Q: The target is a bacterial helix-turn-helix transcriptional regulator: MKHQNSVKKIREERLMSKMELARLAGVSAATIDRIERGELCRMETKRKIIFALGYTLADKDKVFLD

The starting antibody Fv, numbered sequentially along each chain, is: VH: QVQLVQSGAEVKKPGASVKVSCKASGYTGVISLDTWVRQAPGQGLEWMGWIITFNGNKNYAQRLQGRVTMTTDTSTSTAYMELRSLRSDDTAVYYCARRPIPPASSGGEVRYPWGQGTLVTVSS VL: DIQMTQSPSSLSASVGDRVTITCRASQSIDSELNWYQQKPGKAPKLLISAASRLLSGVPSRFSGSGSGTDFTLTISSLQPDDFATYYCQQLYGSYGTFGQGTKLEIK

A: Every structure and effect on binding here is a computational prediction, not a measurement.

Q: Heavy-chain Leu33 grazes target Arg23 and Leu24, and light-chain Arg53 rests on target Leu15. Does changing Leu33 to Ser and Arg53 to Ala improve complementarity?

A: No, predicted binding is about unchanged, so the starting design stays. Both smaller residues make only faint contact. Light-chain Ser49 gains a hydrogen bond to the target's Leu15 backbone, perhaps offsetting the lost packing.

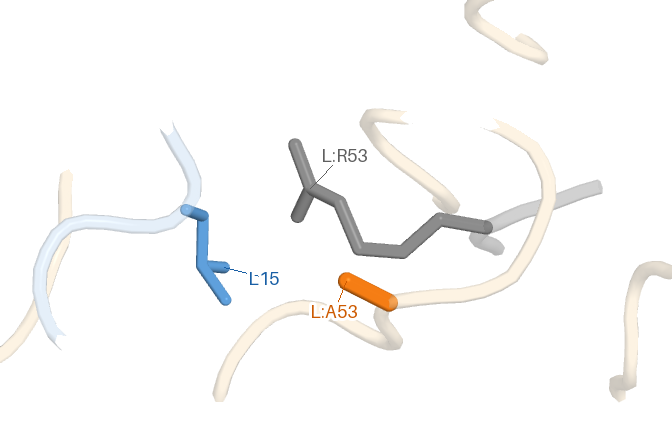
Light-chain Arg53 to Ala beside target Leu15, with the old side chain gray, the new one orange and the target blue. Only one of the repeated predictions is pictured each time, with dashes for its possible hydrogen bonds; only those that persist from model to model count as bonds in the text.

Q: In heavy-chain CDR-H3, Ile101 lies against target Leu24, and Pro102 touches target Arg14 and hydrogen-bonds to it through the backbone. With both changed to Asp, does binding drop?

A: Yes, predicted binding drops. No reliable pose emerges, but a charge probably suits the hydrophobic surface around Leu24 poorly.

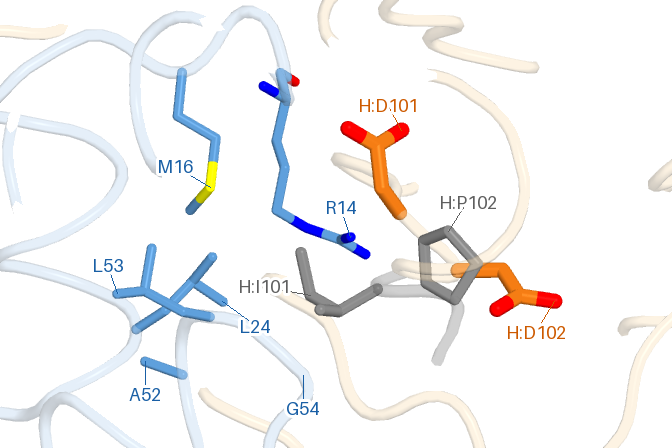
Heavy-chain Ile101 to Asp and Pro102 to Asp, overlaid on the earlier pose near target Arg14 and Leu24.

Q: Heavy-chain Arg99 forms a salt bridge with target Glu20 and hydrogen-bonds to the target's Arg14 backbone, while heavy-chain Val110 has no steady contact. Would Arg99 to Leu with Val110 to Pro mature affinity?

A: Yes, predicted affinity rises greatly, and both changes are kept. Leu99 meets target Leu15 and Met16, Pro110 also covers Leu15, and light-chain Arg53 reaches target Glu13. Burying the hydrophobic Leu15 loop plausibly outweighs the lost salt bridge, though neither change can be credited alone.

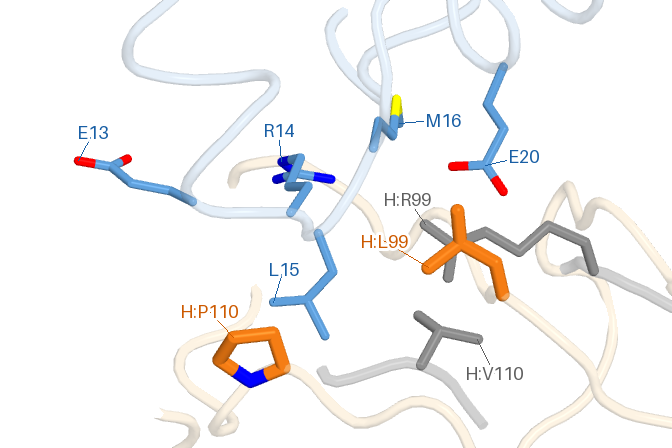
Heavy-chain Arg99 to Leu and Val110 to Pro near target Leu15, Met16 and Glu20.

Q: Light-chain Glu32 now pairs with target Arg11 and touches Ser17 and Lys18, while light-chain Gly93 skims target Met19. How would Glu32 to Ala with Gly93 to Ile fare?

A: Likely far worse than the best design so far. The pose is uncertain; losing the salt bridge or crowding the glycine's space could be responsible.

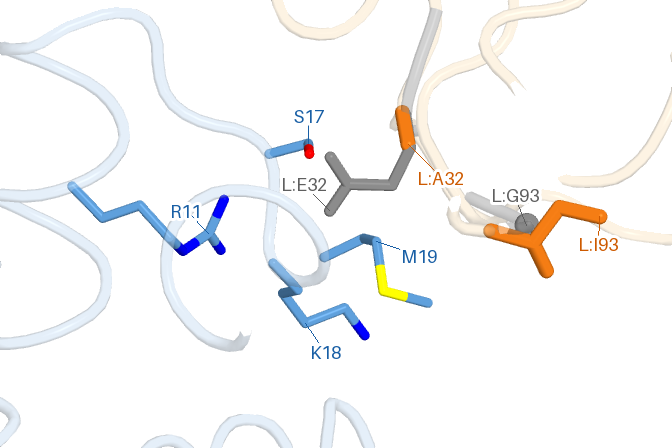
Light-chain Glu32 to Ala and Gly93 to Ile, overlaid on the earlier pose near target Arg11 and Met19.

Q: Heavy-chain Pro102 bonds through its backbone to target Arg14, and light-chain Glu32 pairs with target Arg11. Does Pro102 to Trp with Glu32 to Pro make a stronger partner?

A: No, a much weaker one is predicted, without a dependable pose. The acid facing Arg11 is gone, and removing one proline while adding another may reshape both loops.

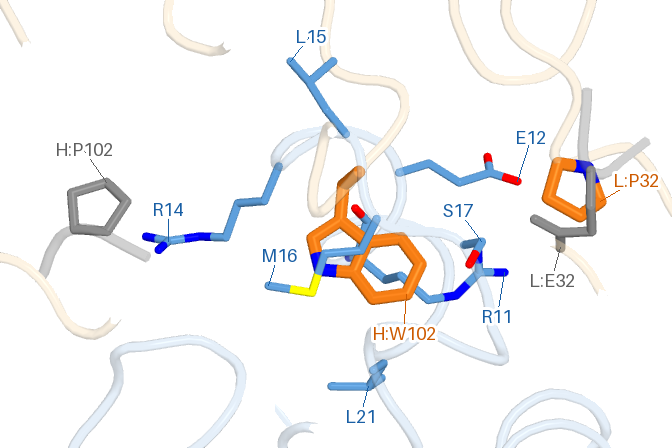
Heavy-chain Pro102 to Trp and light-chain Glu32 to Pro, overlaid on the earlier pose near target Arg11 and Arg14.

Q: Heavy-chain Leu33 leans on target Glu20, and heavy-chain Asn55 brushes target Arg23 and Leu24. Does Leu33 to Ala with Asn55 to Asp improve the fit?

A: No, modelled binding worsens sharply, and the placement is unreliable. Serine at 33 was tolerated earlier, which may implicate Asp55, but the interface has since shifted.

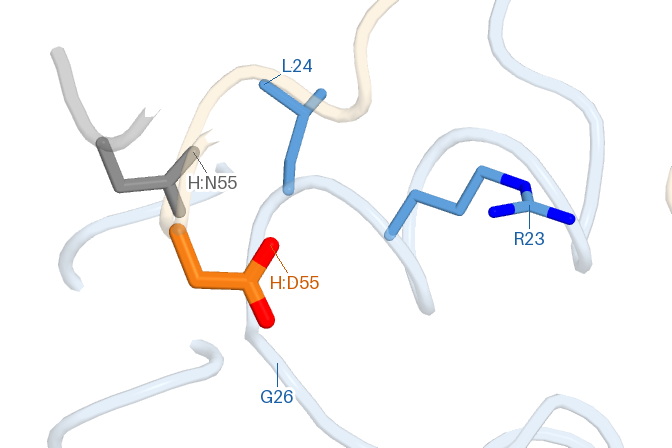
Heavy-chain Asn55 to Asp, overlaid on the earlier pose near target Arg23, Leu24 and Gly26.

Q: Heavy-chain Phe54 sits against target Phe51, and light-chain framework Ser49 just reaches target Leu15. Judge Phe54 to Gln with Ser49 to Trp: does binding drop?

A: Yes, it is predicted to drop steeply. Without a trustworthy pose, lost aromatic packing and crowding by tryptophan are only possible causes.

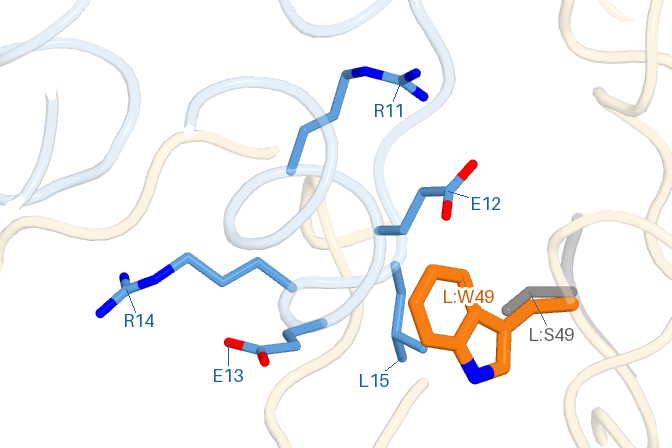
Light-chain Ser49 to Trp, overlaid on the earlier pose near target Arg11 through Leu15.

Q: Heavy-chain Ile31 touches target Phe51, and light-chain Glu32 contacts target Arg11, Ser17 and Lys18. Would Ile31 to Leu with Glu32 to Asp count as affinity maturation?

A: Yes, computed affinity improves, and both are carried forward. Leu31 spans target Leu24, Phe51 and Ala52, while Asp32 keeps the Arg11 salt bridge and the Ser17 contact. Leucine's different branching may fit the hydrophobic patch better, though the shorter acid could also contribute.

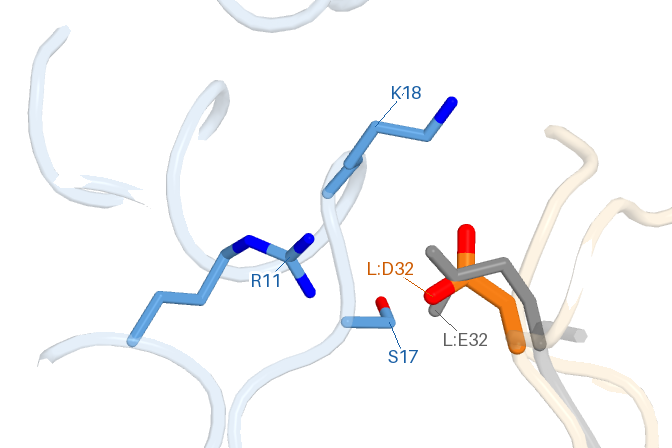
Light-chain Glu32 to Asp near target Arg11, Ser17 and Lys18.

Q: Heavy-chain Ile52 rests on target Arg23 and Leu24, and the backbone of light-chain Leu91 bonds to target Ser17. How would a design carrying Ile52 to Tyr and Leu91 to Arg compare?

A: Likely worse than the best design so far. Both reach target Glu20, Arg91 with a salt bridge, but heavy-chain Leu31 loses target Leu24 and Ala52, and heavy-chain Trp50 loses target Arg23. The added bulk may displace useful packing.

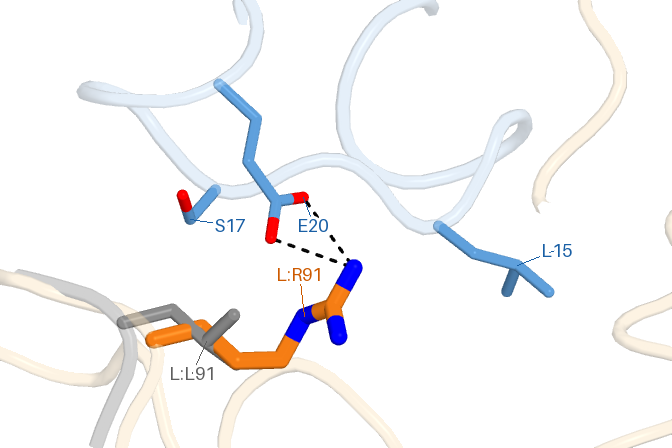
Light-chain Leu91 to Arg near target Leu15, Ser17 and Glu20.

Q: Heavy-chain Trp50 lies against target Arg23. Light-chain Arg53 lies along target Glu12 and Glu13, bonding to the Glu12 backbone. Does Trp50 to Phe with Arg53 to Ile give a stronger partner?

A: No, a far weaker one is expected. Phe50 still meets Arg23, but Ile53 loses the hydrogen bond and the Glu13 contact, and light-chain Asp32 loses its bridge to target Arg11. These polar losses may explain the decline.

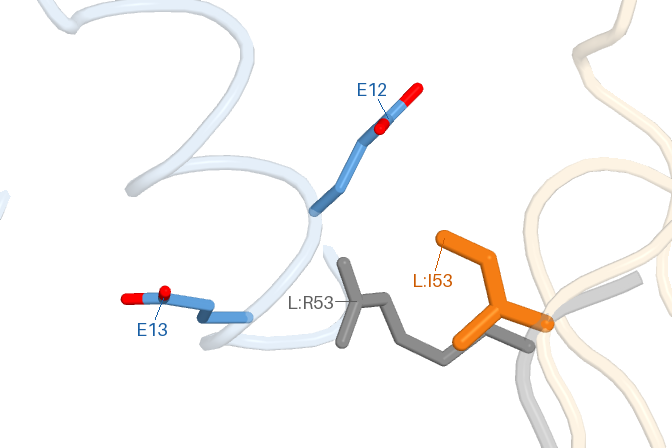
Light-chain Arg53 to Ile near target Glu12 and Glu13.

Q: Heavy-chain Ile52 contacts target Arg23 and Leu24, while heavy-chain Arg111 grazes target Leu15. Does Ile52 to Val with Arg111 to Glu improve complementarity?

A: Yes, predicted binding improves, and both are kept. Their own contacts hardly differ, but heavy-chain Leu33 gains target Leu24 and light-chain Leu91 gains target Glu20. The smaller valine may let neighbors settle closer, or the charge reversal may help.

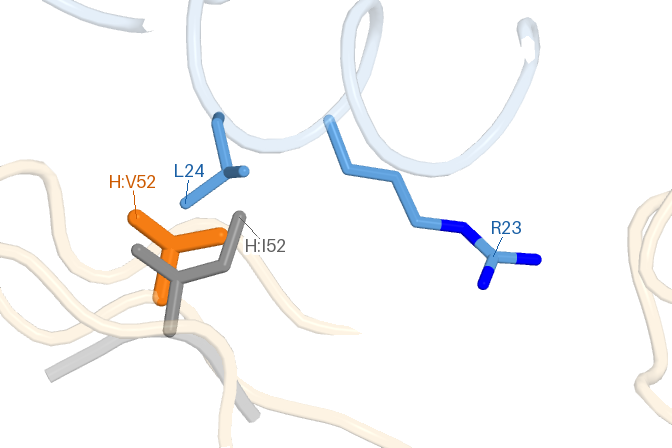
Heavy-chain Ile52 to Val near target Arg23 and Leu24.

Q: Heavy-chain Asn55 skims target Arg23 and Leu24, and light-chain Arg53 still bonds to the target's Glu12 backbone. With Asn55 to His and Arg53 to Lys, does binding fall?

A: Yes, computed binding falls, although His55 hydrogen-bonds to the Leu24 backbone and Lys53 forms a salt bridge with Glu12. Arginine's backbone bond and its contact with target Glu13 may matter more than charge alone.

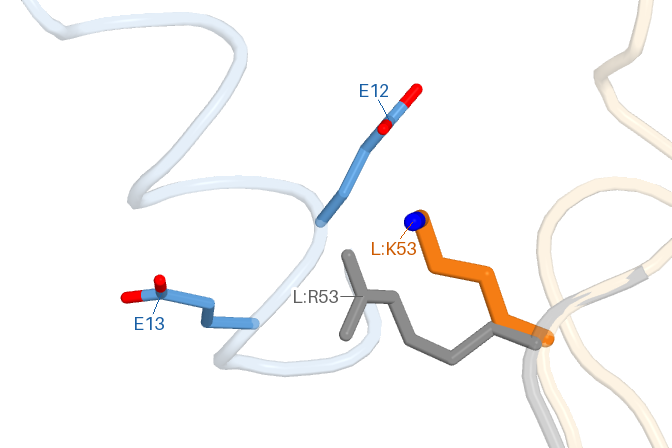
Light-chain Arg53 to Lys near target Glu12 and Glu13.

Q: Heavy-chain Leu33 nestles among target Glu20, Arg23 and Leu24, and the backbone of light-chain Ser94 bonds to that Arg23. Would Leu33 to Glu with Ser94 to Asp mature affinity?

A: No, predicted affinity erodes. Asp94 keeps the backbone bond, and Glu33 pairs with Arg23 but sits close to Glu20. Repulsion and lost hydrophobic packing probably outweigh the new salt bridge.

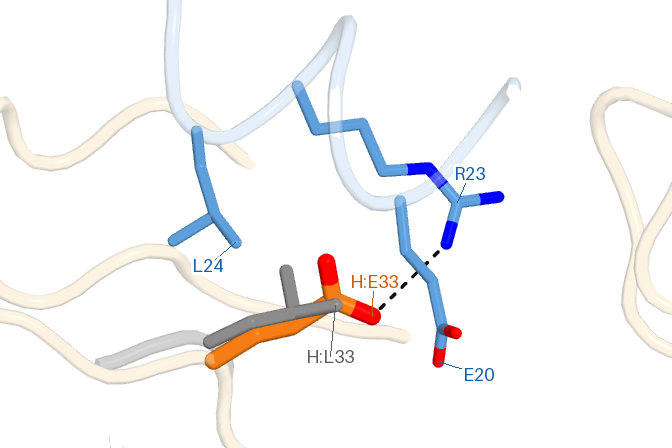
Heavy-chain Leu33 to Glu near target Glu20, Arg23 and Leu24.

Q: Heavy-chain Ala104 touches target Tyr55 and bonds backbone to backbone with target Gly54, while light-chain Arg53 holds target Glu12 and Glu13. How would Ala104 to Gly with Arg53 to Phe fare?

A: Likely far worse than the best design so far, with no settled pose. Glycine may loosen CDR-H3, and phenylalanine cannot supply arginine's hydrogen bond.

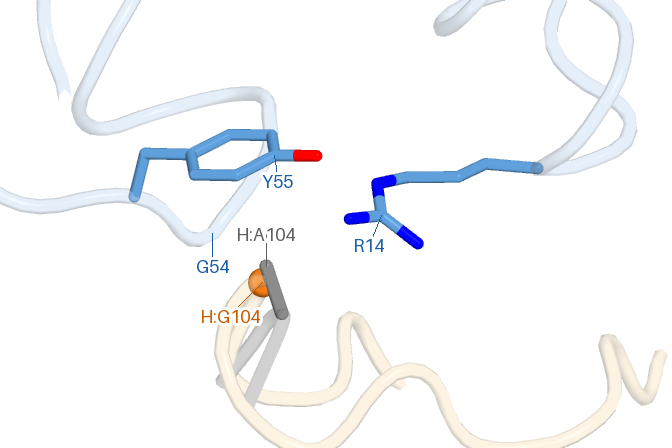
Heavy-chain Ala104 to Gly near target Arg14, Gly54 and Tyr55.

Q: Light-chain Gly93 and Ser94 both offer backbone hydrogen bonds to target Arg23. Does Gly93 to Ser with Ser94 to Asp give the target a stronger partner?

A: No, a roughly equivalent one is predicted, and neither change is kept. Both backbone bonds disappear, Ser93 brushes target Met19, and Asp94 forms a salt bridge with Arg23, apparently an even trade.

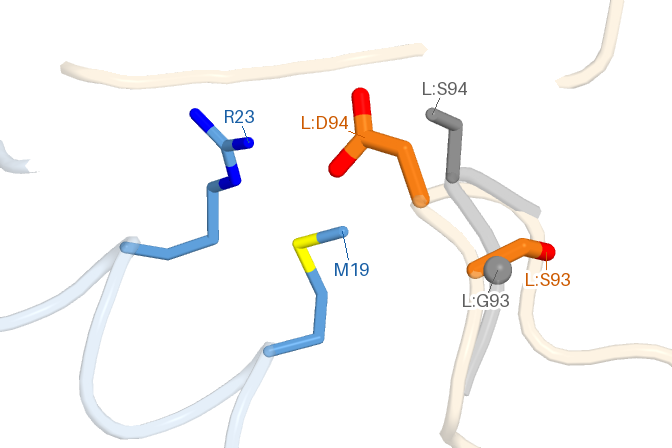
Light-chain Gly93 to Ser and Ser94 to Asp near target Met19 and Arg23.

Q: Heavy-chain Leu33 contacts target Glu20, Arg23 and Leu24, and heavy-chain Ile101 sits among target Met16, Leu24 and Leu53. Does Leu33 to Asp with Ile101 to Leu improve the fit?

A: No, modelled binding worsens greatly. Asp33 pairs with Arg23 but lies near the like-charged Glu20, while Leu101 only grazes target Ala52. Repulsion and a poorly filled hydrophobic patch may both contribute.

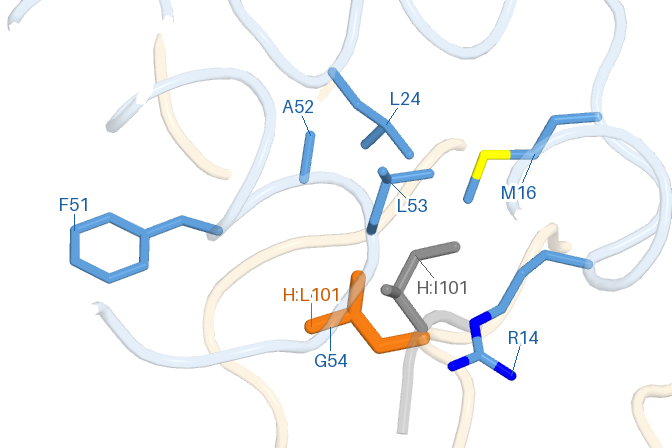
Heavy-chain Ile101 to Leu near target Met16, Leu24, Ala52 and Leu53.

Q: Heavy-chain Glu111 only brushes target Leu15, as light-chain Tyr95 does target Arg23. Judge Glu111 to Trp with Tyr95 to Ser: does binding drop?

A: Yes, predicted binding drops sharply. Trp111 still hardly reaches Leu15, and Ser95 has no steady contact. These marginal contacts do not explain so large a loss.

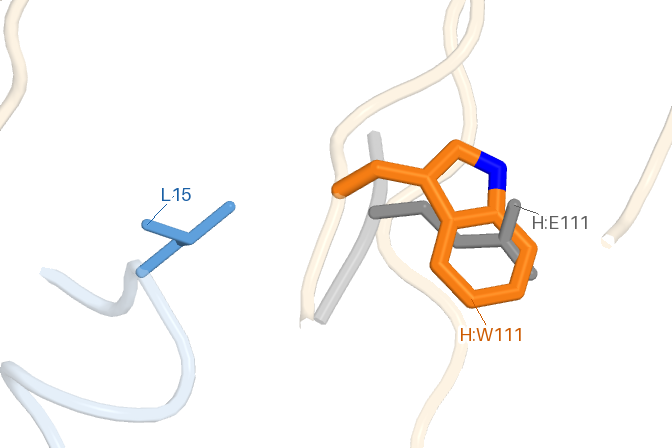
Heavy-chain Glu111 to Trp near target Leu15.

Q: Which design is best overall?

A: It combines heavy-chain Ile31 to Leu, Ile52 to Val, Arg99 to Leu, Val110 to Pro and Arg111 to Glu with light-chain Glu32 to Asp. Its interface is confidently modelled, and it is predicted to bind far better than the start: VH: QVQLVQSGAEVKKPGASVKVSCKASGYTGVLSLDTWVRQAPGQGLEWMGWIVTFNGNKNYAQRLQGRVTMTTDTSTSTAYMELRSLRSDDTAVYYCARLPIPPASSGGEPEYPWGQGTLVTVSS VL: DIQMTQSPSSLSASVGDRVTITCRASQSIDSDLNWYQQKPGKAPKLLISAASRLLSGVPSRFSGSGSGTDFTLTISSLQPDDFATYYCQQLYGSYGTFGQGTKLEIK

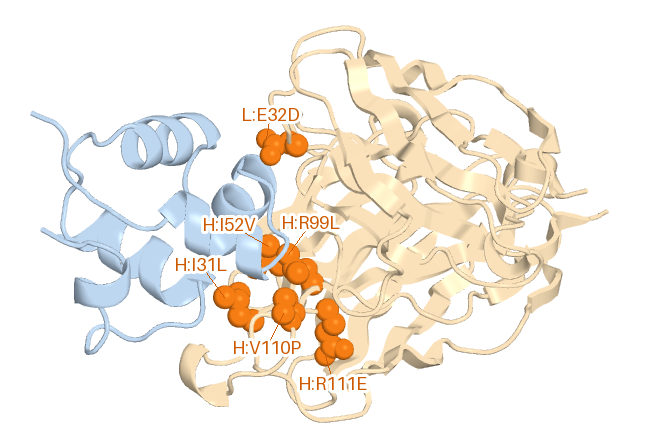
The final complex, with the target pale blue, the binder pale orange and the changed side chains as orange spheres.

Q: What does this target want from a binder?

A: The predictions favor closely fitted hydrophobic side chains: heavy-chain Leu31, Leu33, Val52 and Ile101 around target Leu24, and heavy-chain Pro110, introduced alongside Leu99, over target Leu15. They keep heavy-chain Trp50 against target Arg23, along with backbone hydrogen bonds from heavy-chain Pro102 and Ala104 and light-chain Leu91, Gly93 and Ser94.

On the light chain, they favor an acid at 32, near target Arg11 and Ser17, and arginine at 53 once it engages target Glu12 and Glu13.

They disfavor acids at heavy-chain 33 and 101, and extra bulk at heavy-chain 52 or light-chain 49 and 91, although paired changes leave individual blame uncertain. New salt bridges bring no predicted gain here when they cost existing packing or backbone hydrogen bonds.